Student: The target is NirD, the small subunit of a Streptomyces nitrite reductase: MNTTTSGAVLQLLLGEDWLPICDRSALIPGRGVAALLPDGRQAALFVDRGGRTYAIDNRDPYSGAQVLSRGLTGTRDGRAFVASPLLKQCFDLETGRCLDDDAVAVTVYASRLAH

The starting nanobody is: DVQLVESGGGLVQAGGSLRVSCAASGRTFSNFVMGWFRQAPGKEREFVAAISWSSGTTYYADSVKGRFTISRDSAKNTVYLQMNSLKPEDTAVYYCAAAYSLLLGGDHIPDNADYWGQGTQVTVSS

How does it sit?

Tutor: All structures and binding outcomes here are computed, not measured. Numbering runs sequentially along each chain. CDR3 lies against a target strand, where its Leu102 and Leu104 form backbone hydrogen bonds with target Leu36 and Ala34, respectively. CDR2 meets the target's Pro38 to Gly40 loop.

Student: For the first step, is L104I better, worse or a tie?

Tutor: Better, by prediction, so it joins the parent sequence, the best design so far. Isoleucine keeps the bond to target Ala34 and contacts with Leu36 and Gln42, but leaves Ala35. Binder Gly105 gains a backbone bond to target Ala34, perhaps because beta-branching favors an extended backbone.

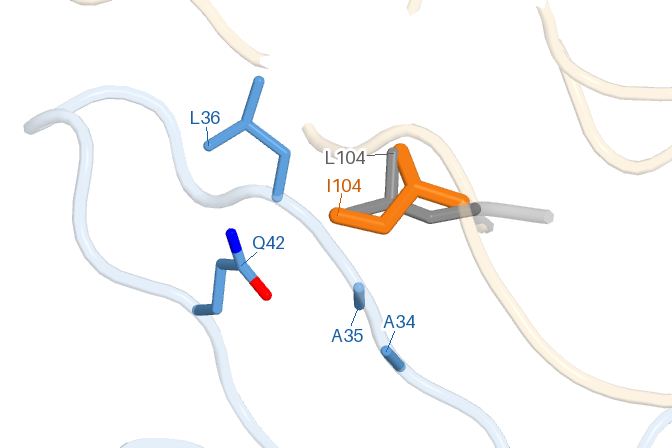
L104I, with the old side chain gray, the new one orange, and target Ala34, Ala35, Leu36 and Gln42 blue. Only one of the repeated predictions is pictured each time, with dashes for its possible hydrogen bonds; some don't hold up in repeat predictions, and the text doesn't count them.

Student: I'm worried H108E might wreck binding. Should I be?

Tutor: No, predicted binding hardly changes, so His108 stays. Histidine grazes target Ile28 and Arg31. Glutamate forms a salt bridge with that arginine, but binder Gly105 loses its backbone bond, possibly cancelling the benefit.

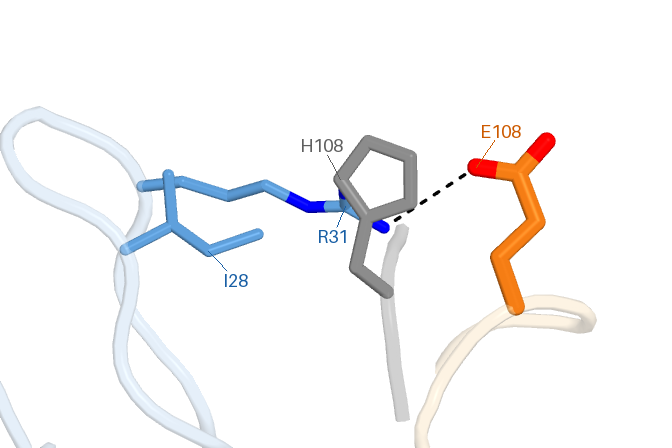
H108E with target Ile28 and Arg31.

Student: Does S52T disrupt association with the target?

Tutor: No, modelled association improves, and the mutation is kept. Serine hydrogen-bonds to the backbone of target Pro38, whereas threonine rests against Leu36 and Pro38. Its extra methyl probably suits these nonpolar neighbors.

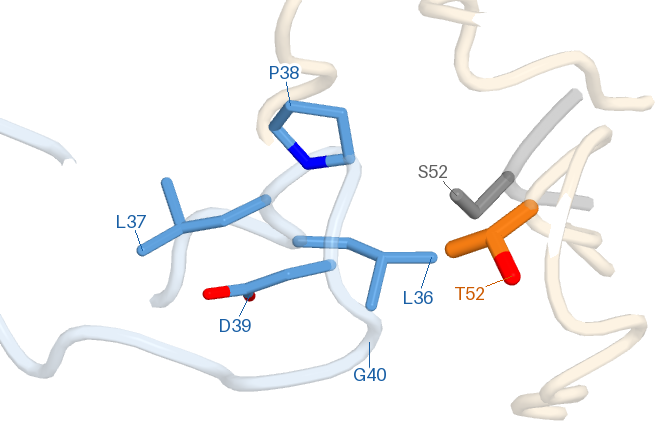
S52T with target Leu36 through Gly40.

Student: How would you tag I104L?

Tutor: Worse in the prediction, so isoleucine stays. Leucine touches the same residues, but binder Gly105 loses its bond to target Ala34, and binder Val33 leaves target Leu37. This suggests isoleucine helps by positioning its neighbors.

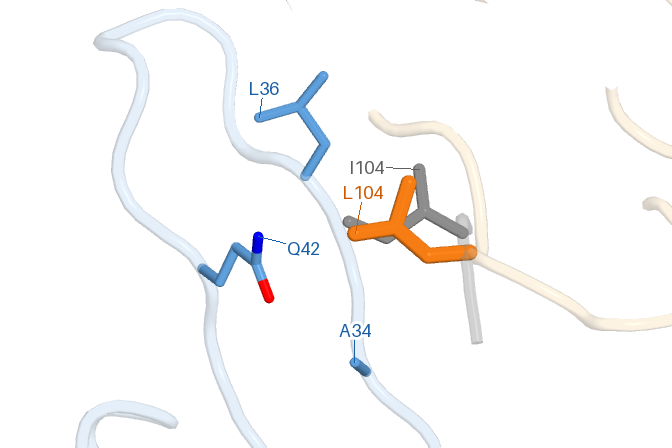
I104L with target Ala34, Leu36 and Gln42.

Student: Should I worry about S55A?

Tutor: No, it is predicted to leave binding alone, and the parent sequence stands. Serine only brushes target Asp39, and alanine brushes Pro38 and Asp39, so the hydroxyl seems to contribute little.

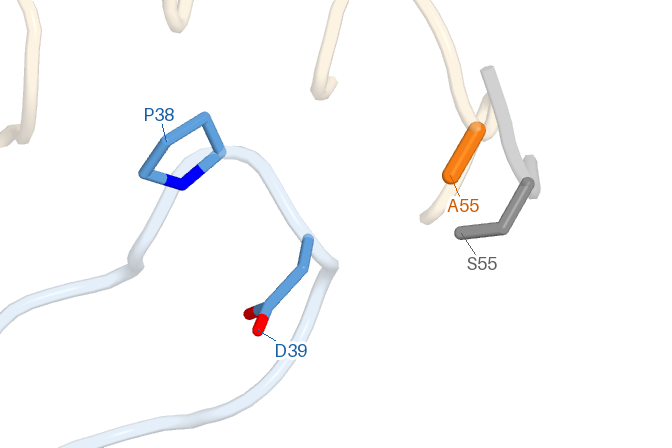
S55A with target Pro38 and Asp39.

Student: Does S55T+S101A+G105R disrupt association?

Tutor: No, predicted association improves, and all three carry forward. Thr55 sits more firmly against target Asp39. Ala101 trades serine's hydrogen bond to the target Leu36 backbone for contact with Ile21. Arg105 gives up glycine's bond to target Ala34, instead bonding to the Ala26 backbone and lying against target Val33. Binder Val33 and Ile104 lose some packing. No single mutation can take the credit.

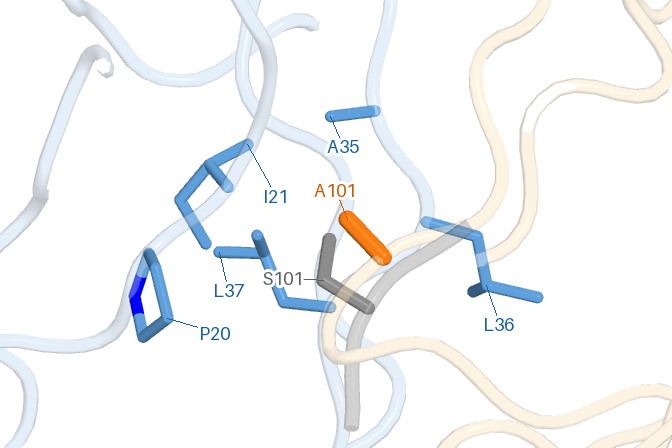
S101A with target Pro20, Ile21, Ala35, Leu36 and Leu37.

Student: Better, worse or tie for H108R?

Tutor: Worse, as computed, so it is dropped. Neither residue holds a steady target contact. Binder Tyr59 replaces Thr52 against target Leu36, and binder Leu103 gains target Val33. Added positive charge may be unwelcome near target Arg31, but the contacts don't establish that.

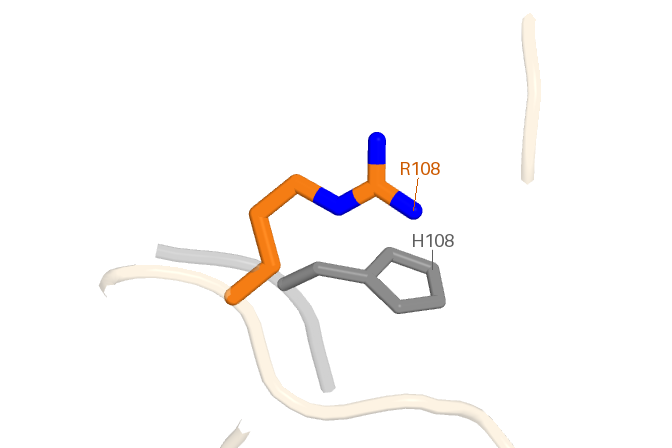
H108R, with no target residue close enough to draw.

Student: Is D107G cause for concern?

Tutor: Yes, binding is predicted to worsen greatly, so Asp107 stays. Neither residue steadily touches the target. Binder Thr52 loses target Leu36, although binder Val33 and Leu103 gain contacts. Glycine may loosen a CDR3 shape that aspartate supports.

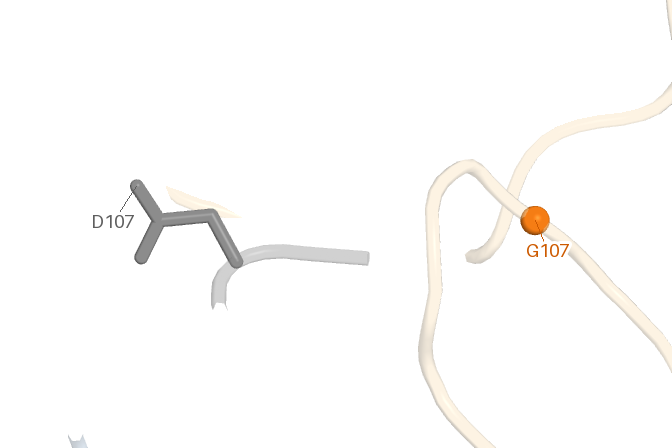
D107G, with the old binder laid onto the new pose and no target residue close enough to draw.

Student: Does I109V interfere with association?

Tutor: No, modelled association is promoted, and Val109 enters the parent sequence. Neither side chain has a steady target contact at this step, so the contacts don't explain the gain.

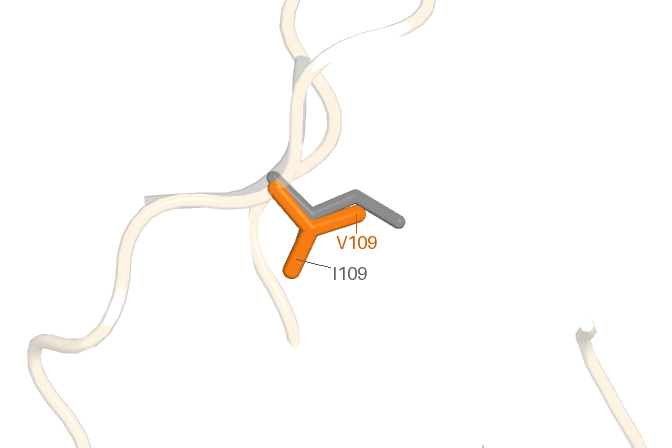
I109V, with no target residue close enough to draw.

Student: Which tag does T57V get?

Tutor: A predicted tie, so threonine remains. Both rest on target Gly40, and their similar shapes suggest the hydroxyl is dispensable there.

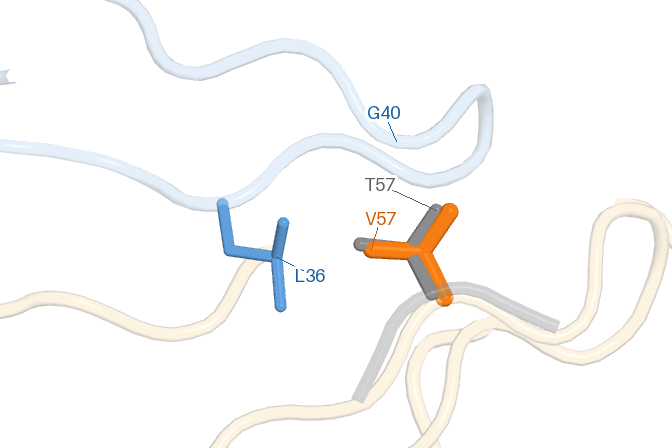
T57V with target Leu36 and Gly40.

Student: I'm worried F32R might hurt binding. Should I be?

Tutor: Yes, predicted binding falls sharply, and Phe32 stays. Both residues merely skim target Pro38, and binder Val33 even gains target Leu37 and Pro38. The contacts don't explain the loss; perhaps the aromatic ring supports the binder's own loops.

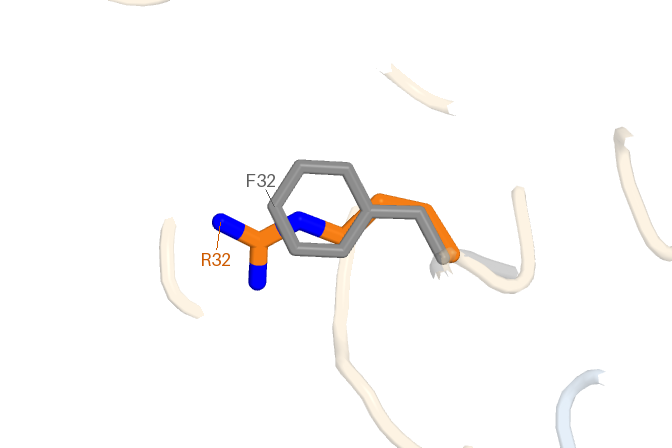
F32R, with no target residue close enough to draw.

Student: Does I104V disrupt association?

Tutor: Yes, severely in the prediction, so it is discarded. Valine keeps the backbone bond to target Ala34 and adds contact with Leu36. Binder Val33 and Tyr59 also gain contacts, while Thr52 loses target Leu36. Valine is beta-branched too, so branching alone cannot explain isoleucine's advantage; size probably matters as well.

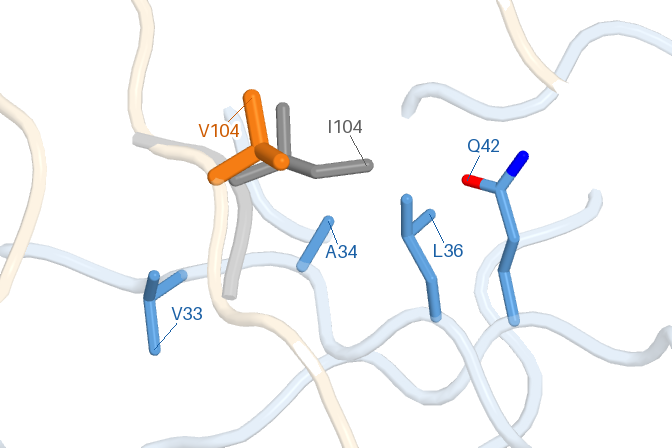
I104V with target Val33, Ala34, Leu36 and Gln42.

Student: Is T52D better, worse or a tie?

Tutor: Far worse, by prediction, and not kept. Aspartate retains target Pro38 but loses Leu36. Binder Ser54 loses its hydrogen bond to target Pro38, and binder Asn31 and Leu102 lose packing. A charge is probably costly against this nonpolar patch.

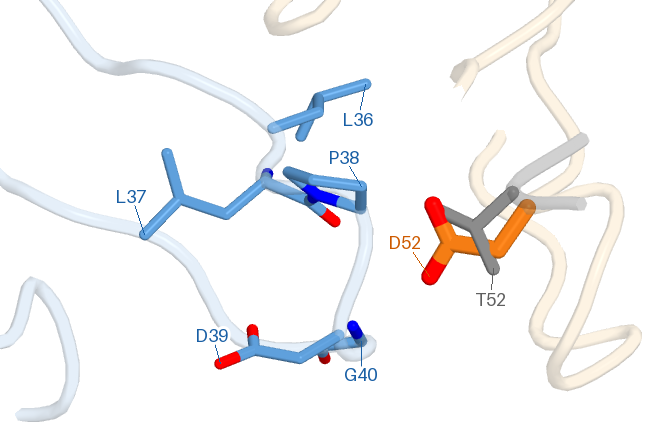
T52D with target Leu36 through Gly40.

Student: Should T52S+T57G+L103D worry me?

Tutor: Yes, expected binding is far worse, so the parent sequence stands. There, Thr52 contacts target Leu36 and Pro38, Thr57 meets target Gly40, and Leu103 covers target Cys22 and Ala35. The variant cannot be placed reliably, so its contacts are unknown. Burying aspartate in leucine's place is a plausible cause, but this step doesn't isolate it.

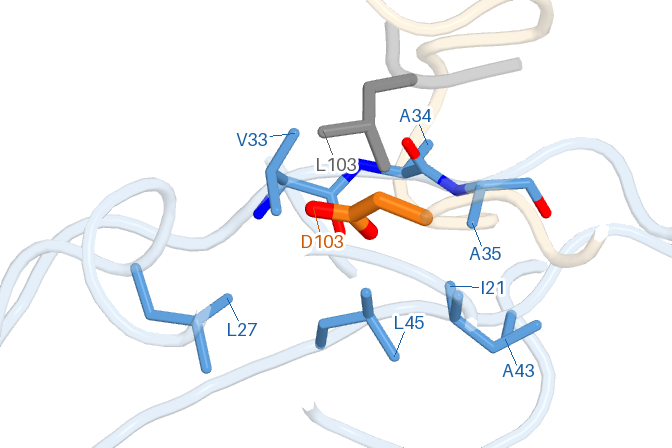
L103D, with the variant laid onto the earlier design's pose, among target Ile21, Leu27, Val33, Ala34, Ala35, Ala43 and Leu45.

Student: Does T52P disturb association?

Tutor: Yes, modelled association weakens, so threonine stays. Proline keeps target Leu36 and Pro38 and adds Gly40, but binder Thr57 loses target Gly40 and binder Leu102 loses its packing against target Leu36. The rigid ring may distort CDR2.

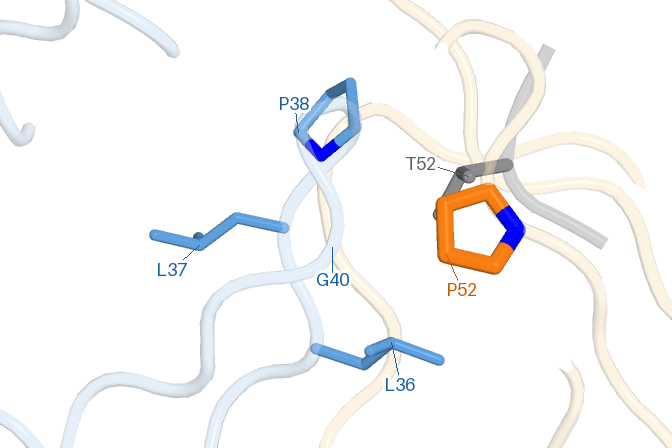
T52P with target Leu36, Leu37, Pro38 and Gly40.

Student: What is the tag for T52M?

Tutor: Far worse, as computed, and it is dropped. Methionine still touches target Leu36 and Pro38, and binder Tyr59, Ile104 and Asn112 gain contacts. Those changes don't account for the decline, though a long side chain may fit poorly here.

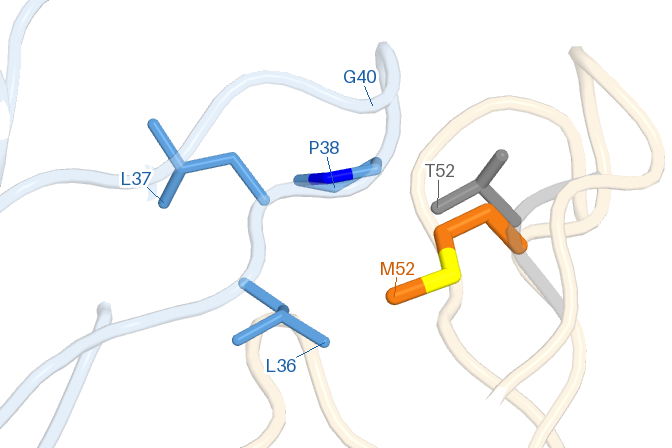
T52M with target Leu36, Leu37, Pro38 and Gly40.

Student: Need I worry about I104L+R105I+P110T?

Tutor: No, predicted binding is about level, and the parent sequence is unchanged. Leu104 keeps the bond to target Ala34 and also packs there. Ile105 loses arginine's contacts with target Ala26 and Val33, but replaces a like-charge approach to target Arg31 with packing. Position 110 has no steady contact either way. Since I104L alone scored worse earlier, relief of repulsion may be offsetting losses.

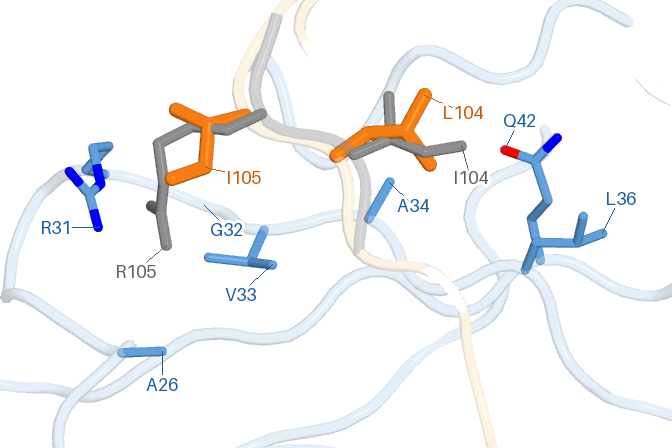
I104L+R105I with target Ala26, Arg31 through Ala34, Leu36 and Gln42.

Student: Does Y59W disrupt association?

Tutor: Yes, predicted association is much weaker, so Tyr59 stays. Tyrosine just grazes target Leu36, while tryptophan presses against Leu36, Gly40 and Gln42. Although binder Val33 and Phe47 gain contacts, binder Asn31, Thr52 and Thr55 lose target Leu19, Leu36 and Asp39, respectively. The larger ring may displace its neighbors.

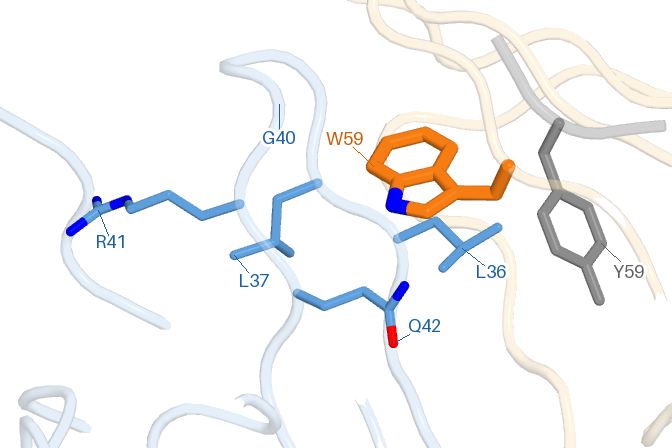
Y59W with target Leu36, Leu37, Gly40, Arg41 and Gln42.

Student: Which design comes out best?

Tutor: The one carrying S52T+S55T+S101A+L104I+G105R+I109V, with a confidently modelled interface and far better predicted binding than the start: DVQLVESGGGLVQAGGSLRVSCAASGRTFSNFVMGWFRQAPGKEREFVAAITWSTGTTYYADSVKGRFTISRDSAKNTVYLQMNSLKPEDTAVYYCAAAYALLIRGDHVPDNADYWGQGTQVTVSS

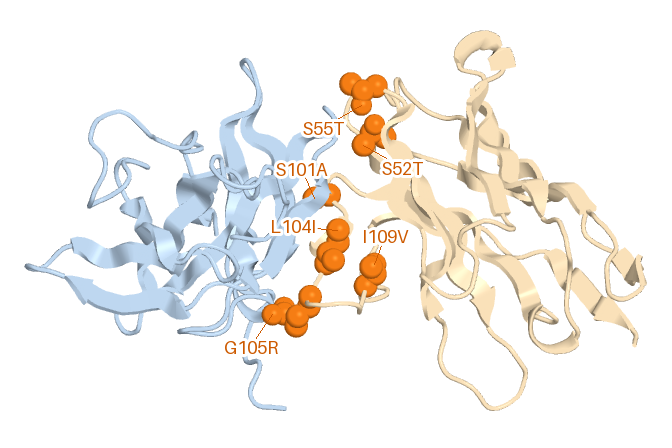
The final complex, with the target pale blue, the binder pale orange and mutated side chains as orange spheres.

Student: What does this target want from a binder?

Tutor: The predictions favor CDR3 backbone pairing from Leu102 and Ile104 to target Leu36 and Ala34, with isoleucine preferred over leucine or valine at 104. Hydrophobic side chains flank that pairing: Tyr100 on target Leu19 and Pro20, and Leu103 on target Cys22 and Ala35. In CDR2, they favor compact, uncharged threonine at 52 against target Leu36 and Pro38, while the binder's small Ser54, Thr55 and Thr57 follow the adjoining loop.

They disfavor aspartate, proline or methionine at binder position 52, tryptophan at 59 and arginine at 108. They also favor keeping binder Phe32, Asp107 and Val109, although these scarcely meet the target. Extra contacts alone do not promise better predicted binding.